Scientist: The target is a bacterial DUF1428 domain-containing protein: MYVDGFVIACPRANKDKFIEHAKLGDSVFMDLGATRVVECWGDDVSEGKTTDFRMAVKAEDDEEVLFSWIEWPDKATRDAAMAKMTEWMEDPSKADPRMDPEKNPMPFDGKRLIFGGFMPIVELGGDQ

The starting design is a 90-residue minibinder: MENFEEWSEEELLEEIRRIGKIFLKYLSKYGDKYVEKLKKILGSDDEELMENLDELVEIIGKKAAFYPVAFKLFFKLSRAVDELKEKRRR

Predicted starting complex, target first:
């Protein structure tokens, strides 16, 4: 299993817009071989002194923090998906229509997004 | 990950233009409101580009997070711009 993780600051007024547009974008990841995508709206997010989730993304007073991730079966599948999306950016005539920024505009400030790829090193309570 | 500290100013400017043109090509397909501004910045000479680096990063950053690969390109752009500015200060 391989994981891409996200921390996002999203205006609370945009929650329904976020859900709508995340469904479109997340379905692209599923079609490219992701096994699960989860988008989590902040509920009981701890306030820290040195750091916390809100500080990490410089969340403003009217924003909520999302903690989200993509599960891939392996890194090779994830890397192939990223390569396909790179191909789409470099040749927009090949791009999936769900990647149209006018039809699927972002309801949050992209400059403050946190993103990275992670290898699970401990996995408990998994299935098979 | 690139060690941009080892790159020349010319190499950094070339990479900044390369990434900027990828975003320009993509946004042009959809008629984005920043297309004409991006064309002007990316089509200018190196001195004018230097004067507009902050605006370039700002525009591209607004458009970068619609999926992970666009965001990776934006981070690379932002790092290259930071290094170029640092070299000019030294």

How does it sit?

Colleague: Every structure and verdict on binding here comes from prediction, not measurement. The binder's first helix lays Tyr26, Lys29 and Tyr30 along the target's stretch from Met89 to Pro101. Its third helix offers Glu58 for a salt bridge with target Lys111. The following loop and fourth helix cover a hydrophobic patch that includes target Met82, Met85, Met89, Leu113 and Phe115.

Scientist: Binder Lys29 rests on target Pro92 and hydrogen-bonds to its backbone, while Glu58 pairs with target Lys111. What do Lys29Trp and Glu58Asp do?

Colleague: Computed binding goes up, and this mutant becomes the working design. Trp29 covers target Pro92 and Ser93, Asp58 keeps the salt bridge, and binder Lys63 gains one with target Glu102. A ring against proline may be worth more than the lost hydrogen bond, though neither mutation is isolated.

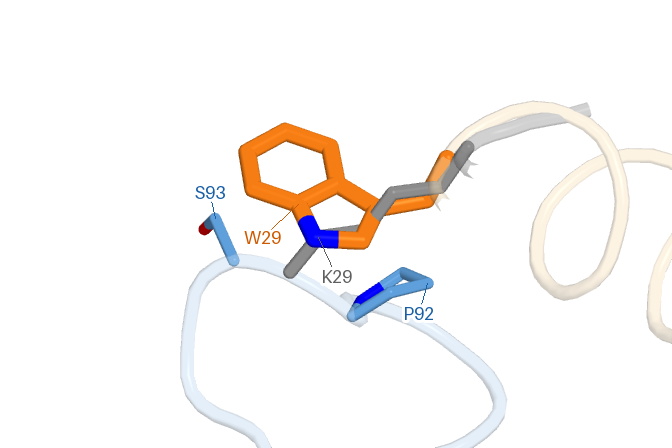
Lys29Trp beside target Pro92 and Ser93, with the old side chain gray, the new one orange and target residues blue. Dashes in these pictures mark polar contacts in a single prediction; a bond that most other predictions lack is treated as absent in the text.

Scientist: Val69 touches target Met85, Thr86 and Met89, and Phe71 touches target Leu113. How about Val69Ile with Phe71Val?

Colleague: The ranking is about level, so the working design stays. Ile69 loses target Met89, while Val71 adds target Phe115. Both sites may tolerate other hydrophobic shapes, or the effects may cancel.

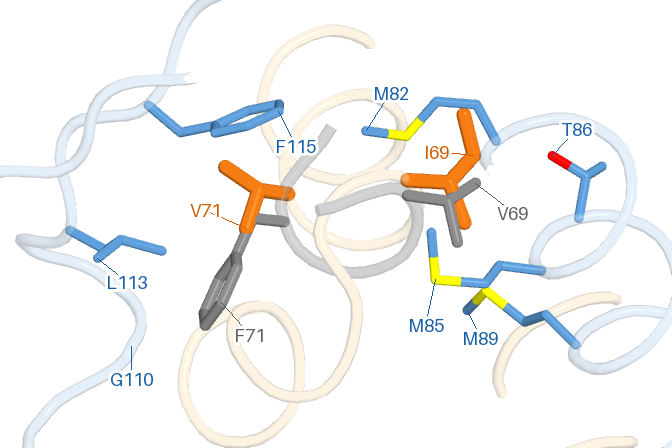
Val69Ile and Phe71Val among target Met85, Thr86, Met89, Leu113 and Phe115.

Scientist: Gly61 only grazes target Met106, Gly110 and Lys111. What if Gly61Trp comes with Phe71Ile, next to target Leu113?

Colleague: That mutant ranks lower. Trp61 lies against target Gly110 and Lys111, hydrogen-bonding to the glycine's backbone, and Ile71 adds target Phe115. Binder Leu73 loses target Met89, so the added bulk may shift the fourth helix.

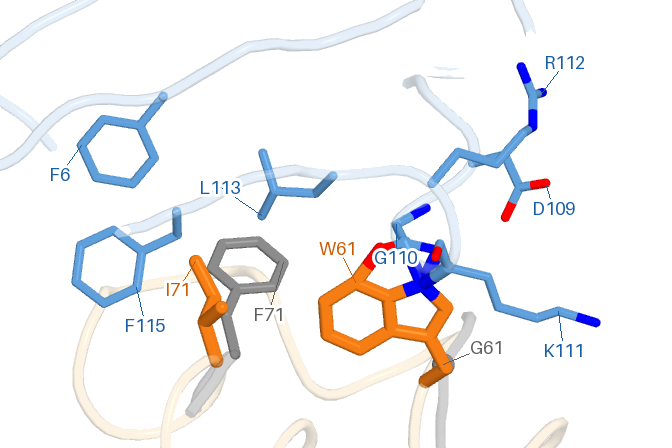
Gly61Trp and Phe71Ile near target Gly110, Lys111, Leu113 and Phe115.

Scientist: Tyr30 meets target Asp100 and Pro101, and Pro68 nestles among target Phe29, Met82, Met85 and Phe115. What follows from Tyr30Arg and Pro68Met?

Colleague: A large predicted loss. The binder cannot be placed reliably, so there are no new contacts to read. Losing either an aromatic ring or a compact proline at the start of a helix could spoil the fit.

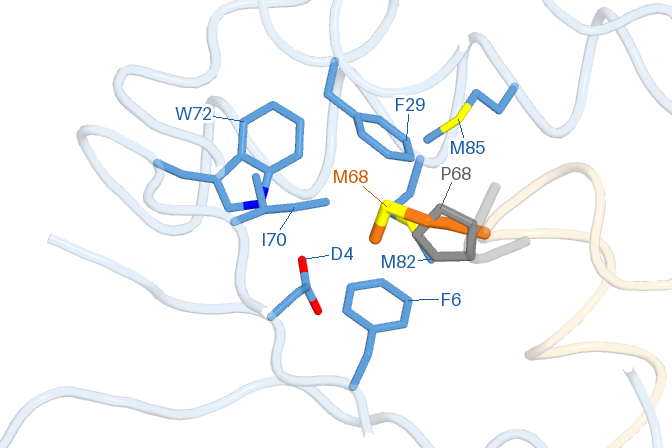
Pro68Met with target Phe6, Phe29, Met82 and Met85.

Scientist: And Trp29Phe with Tyr30Phe? The old rings lie on target Pro92 and Ser93, and on target Asp100 and Pro101, respectively.

Colleague: The pair brings a predicted gain and is carried forward. Both phenylalanines keep those partners, and binder Tyr26 now also reaches target Trp88 and Ala95. The smaller rings may let the first helix settle closer, but I cannot divide the credit.

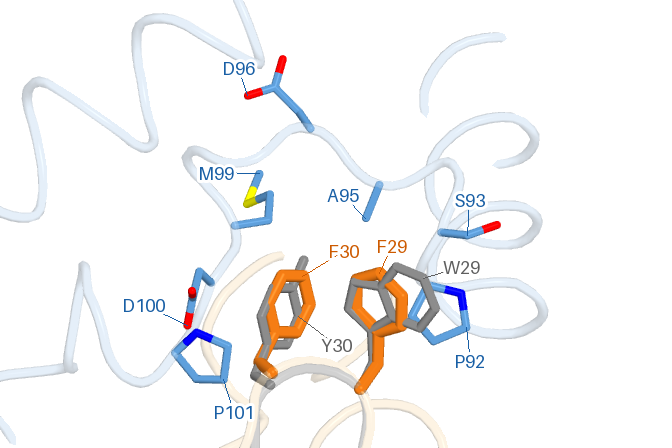
Trp29Phe and Tyr30Phe along target Pro92, Ser93, Asp100 and Pro101.

Scientist: Leu27 touches target Pro101, and Lys72 lies on target Phe115, near target Arg78. How do Leu27Lys and Lys72Arg fare?

Colleague: Computed binding drops sharply, and no trustworthy pose emerges. Lys27 would put charge at a hydrophobic contact, while Arg72 would keep a positive charge beside the target's arginine. Either might contribute.

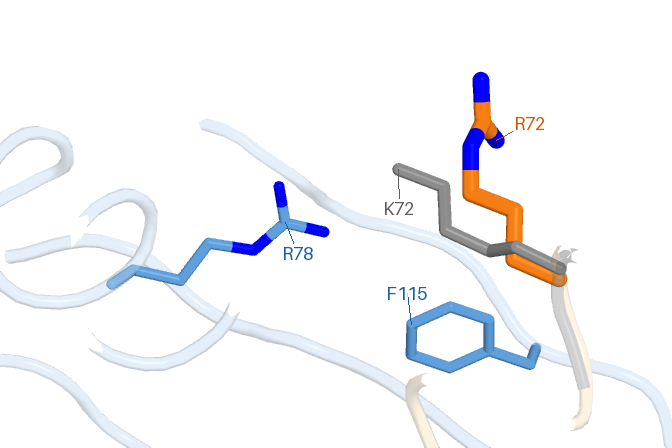
Lys72Arg, laid onto the earlier design's pose, beside target Arg78 and Phe115.

Scientist: Binder Phe29 covers target Pro92 and Ser93, and Phe74 touches target Lys111. What about Phe29Lys with Phe74Tyr?

Colleague: It ranks below the working design. Tyr74 keeps its partner, but Lys29 lets go of target Ser93, and binder Phe66 loses target Met106. That fits a preference for a ring at 29, without clearing the other mutation.

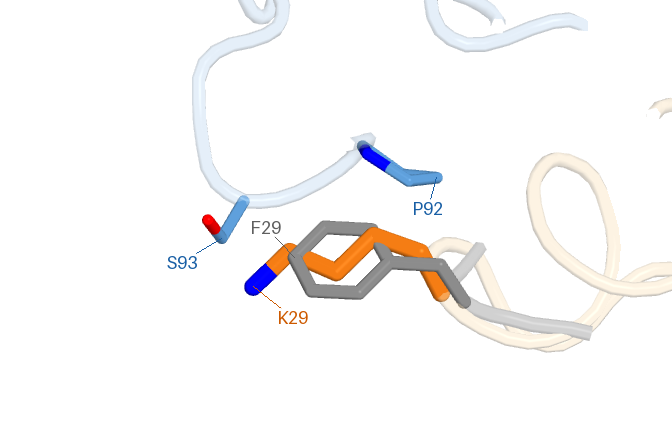
Phe29Lys next to target Pro92 and Ser93.

Scientist: Phe66, in the binder's loop, contacts target His21, Arg98, Met99, Asn104 and Met106. Suppose Phe66Trp joins Phe29Leu, over target Pro92 and Ser93?

Colleague: The predicted loss is large. Leu29 holds only target Pro92, and Trp66 trades target Arg98 and Met99 for Pro101 and Pro105. Binder Tyr26 also loses target Ala95. Less coverage at one site and more bulk at the other may unsettle the interface.

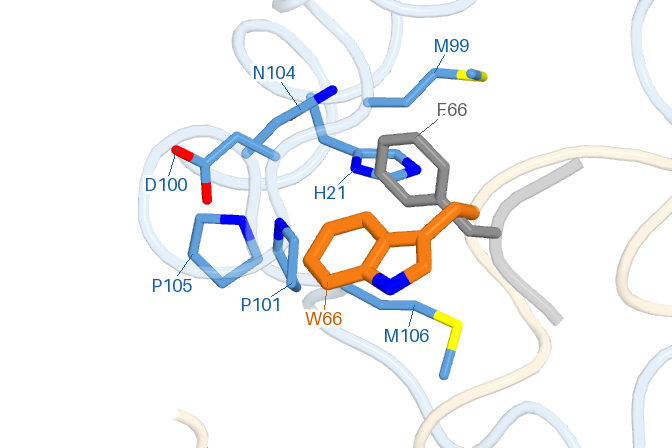
Phe66Trp among target His21, Pro101, Asn104, Pro105 and Met106.

Scientist: What happens with Phe66Tyr in that same pocket, plus Lys62Arg, where the lysine just brushes target Met106?

Colleague: Computed binding goes down. Tyr66 hydrogen-bonds to the backbone of target Pro101, Asn104 and Met106, but leaves Arg98 and Met99, and Arg62 sits close to target Lys111. Charge repulsion, or the cost of stripping water from the hydroxyl, may outweigh the new bonds.

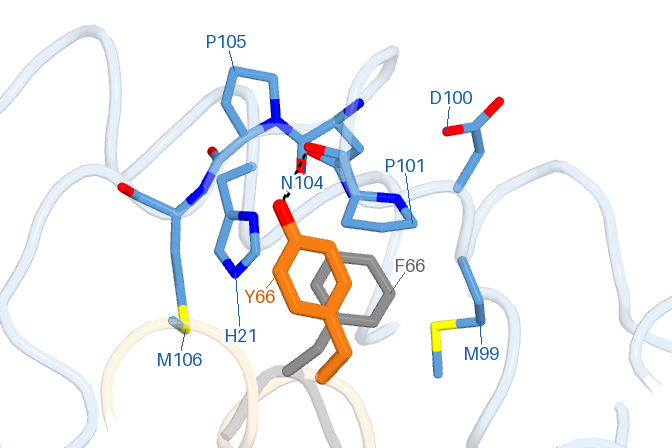
Phe66Tyr with target His21, Pro101, Asn104 and Met106.

Scientist: And Phe66Gly alone, taking the ring out of that pocket?

Colleague: This gives a predicted loss. Gly66 makes only faint contact with the target's His21 and Phe29, and binder Tyr26 slips off target Ala95. The ring probably supplies useful packing, and glycine may also loosen the loop.

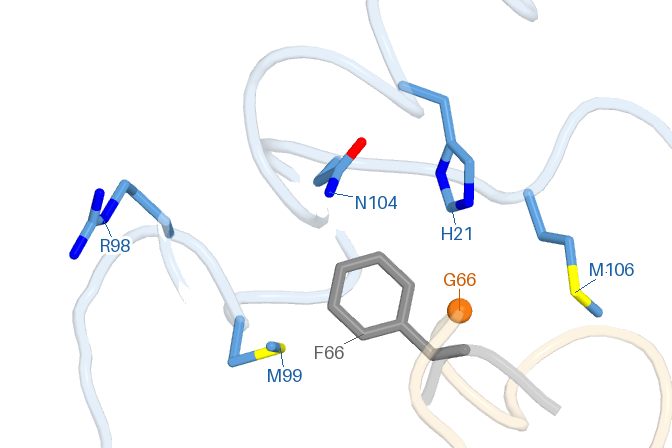
Phe66Gly amid target His21, Arg98, Met99, Asn104 and Met106.

Scientist: What does Phe29Ile do by itself, where the ring spans target Pro92 and Ser93?

Colleague: The mutant ranks far lower. Ile29 retains only target Pro92, and binder Tyr26 again loses target Ala95. Hydrophobicity alone seems insufficient here. A flat ring likely suits this surface better than a beta-branched side chain, which is also more constrained in a helix.

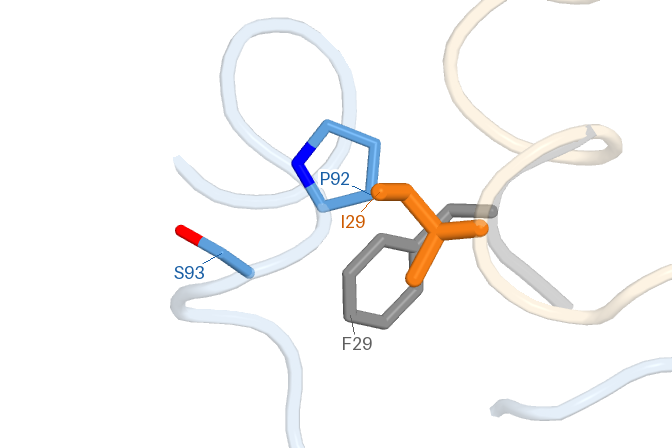
Phe29Ile against target Pro92 and Ser93.

Scientist: How about Phe29Lys with Phe66Ala, replacing the rings at target Pro92 and in the pocket by target Met99?

Colleague: Computed binding falls steeply. Lys29 misses target Ser93, Ala66 scarcely reaches target Met99 and Met106, and binder Tyr26 loses target Trp88 and Ala95. Thinner packing at both sites probably adds up.

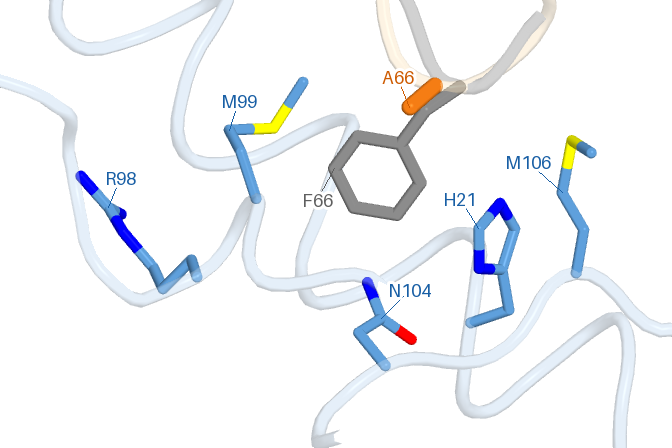
Phe66Ala near target His21, Arg98, Met99, Asn104 and Met106.

Scientist: Tyr26 touches target Trp88, Met89, Pro92, Ala95 and Pro101, and hydrogen-bonds to the backbone of target Met99. What comes of Tyr26Arg?

Colleague: A predicted loss. Arg26 still bonds to that backbone but lies against only target Met89 and Pro92, and binder Leu27 loses target Pro101. The hydrogen bond apparently cannot stand in for the ring's broad packing.

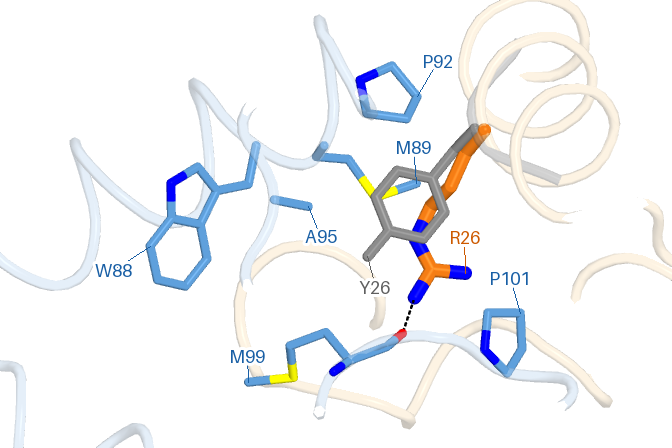
Tyr26Arg among target Trp88, Met89, Pro92, Ala95, Met99 and Pro101.

Scientist: And Tyr26Phe, at the same site?

Colleague: It ranks lower. Phe26 contacts target Met89, Pro92, Met99 and Pro101, but loses Trp88, Ala95 and the hydrogen bond. Together with the arginine mutant, this suggests that the site uses both the ring and its hydroxyl.

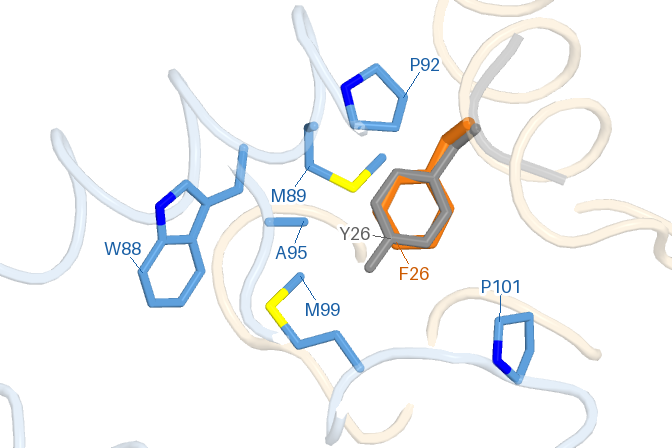
Tyr26Phe beside target Trp88, Met89, Pro92, Ala95, Met99 and Pro101.

Scientist: Phe30 rests on target Asp100 and Pro101, and Ala65 on target Met106 and Gly110. Where do Phe30Asn and Ala65Trp land?

Colleague: Far below the working design. Asn30 only skims target Asp100 and Glu102, and Trp65 finds no new partners for its size. Binder Tyr26 and Leu27 lose contacts too, so either mutation may be dislodging the first helix.

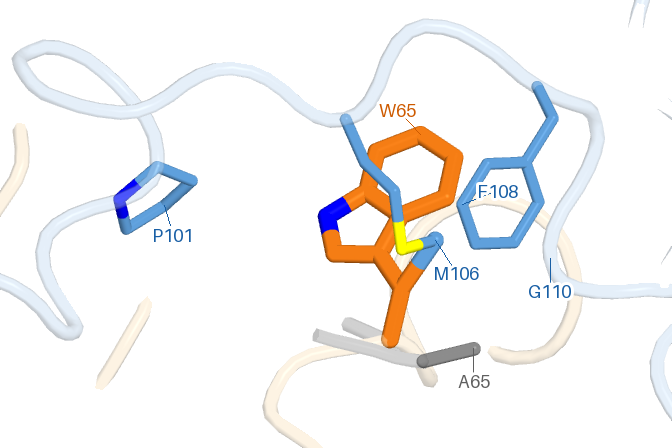
Ala65Trp near target Pro101, Met106, Phe108 and Gly110.

Scientist: Ala65 and Phe66 both touch target Met106. What about Ala65Glu with Phe66Leu?

Colleague: Computed binding goes down a long way. Glu65 adds target Phe108, but Leu66 hardly reaches target Met99, and binder Tyr26 loses target Pro101. A charge in hydrophobic surroundings and an underfilled pocket are both plausible causes.

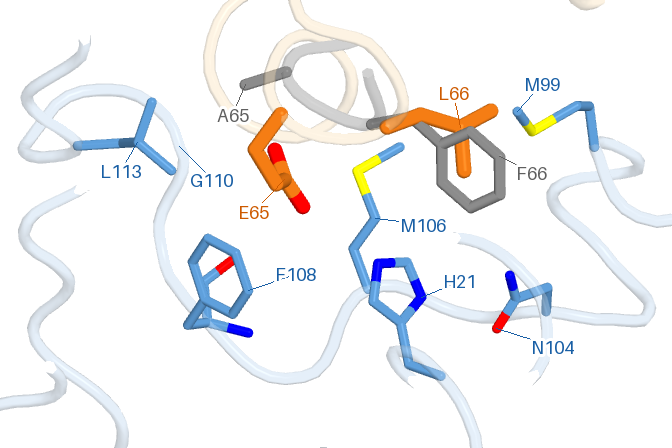
Ala65Glu and Phe66Leu with target Met99, Met106, Phe108 and Gly110.

Scientist: Tyr67, in the same loop, contacts the target's Phe29, Met85, Met89 and Met99. What does Tyr67Ser do?

Colleague: It ranks higher and becomes the working design. Ser67 touches only target Met99, but other binder residues gain: Lys63 hydrogen-bonds to the backbone of target Pro101, Phe66 reaches that proline while leaving target Met106, and Leu73 regains target Met89. The smaller residue may let its neighbours seat better.

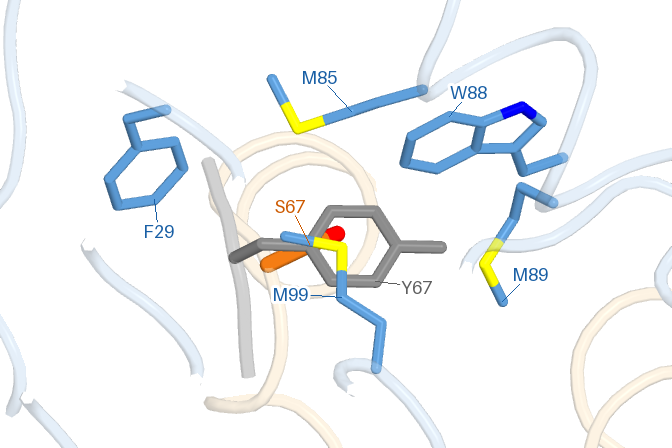
Tyr67Ser among target Phe29, Met85, Trp88, Met89 and Met99.

Scientist: And Tyr26Met with Phe29Asn? Both old rings lie on target Pro92, with the tyrosine also bonded to target Met99.

Colleague: They bring a large predicted loss, so neither is kept. Met26 retains only target Met89. Asn29 hydrogen-bonds to the backbone of target Pro92, but binder Lys63 and Phe66 both lose target Pro101. The new bond probably cannot repay the missing aromatic packing.

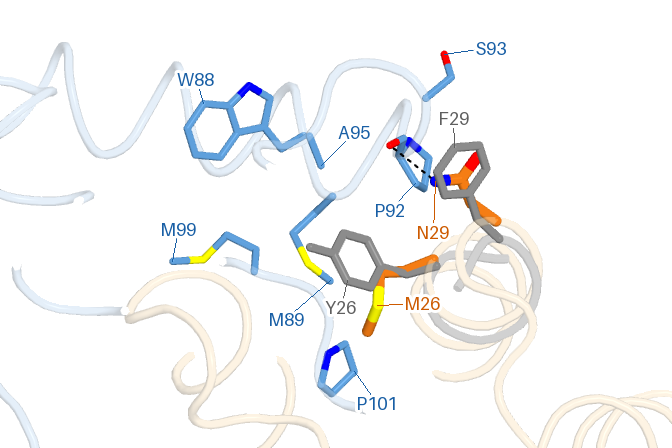
Tyr26Met and Phe29Asn along target Met89, Pro92, Ser93, Met99 and Pro101.

Scientist: Which design comes out best overall?

Colleague: The one carrying Lys29Phe, Tyr30Phe, Glu58Asp and Tyr67Ser. It ranks far above the start, with a confidently predicted interface. Its sequence is: MENFEEWSEEELLEEIRRIGKIFLKYLSFFGDKYVEKLKKILGSDDEELMENLDELVDIIGKKAAFSPVAFKLFFKLSRAVDELKEKRRR

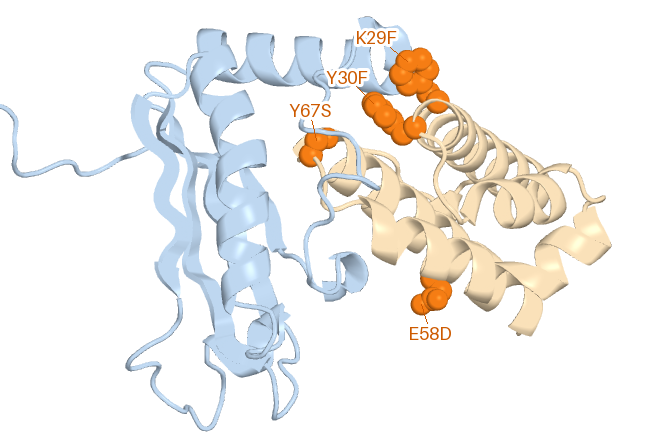
The whole final complex, with the target pale blue, the binder pale orange and side chains that differ from the start as orange spheres.

Scientist: So what does this target want from a binder?

Colleague: The predictions favor aromatic rings around target Pro92 and Pro101: tyrosine at binder position 26, for packing and a backbone hydrogen bond, and phenylalanine at 29, 30 and 66. Single mutations support 26, 29 and 66, whereas the case for 30 rests on pairs. At 67 they prefer a small serine to tyrosine. With less certainty, they favor keeping binder Leu27, compact Ala65 and Pro68, a hydrophobic face on the fourth helix, and an acidic residue at 58 facing target Lys111.

They disfavor replacing those key rings with aliphatic or charged side chains. Paired mutations also caution against tryptophan at 61, 65 or 66 and against charge at 27 or 65. Extra contacts at one residue do not ensure a predicted gain, so judge each mutation by what the rest of the interface keeps.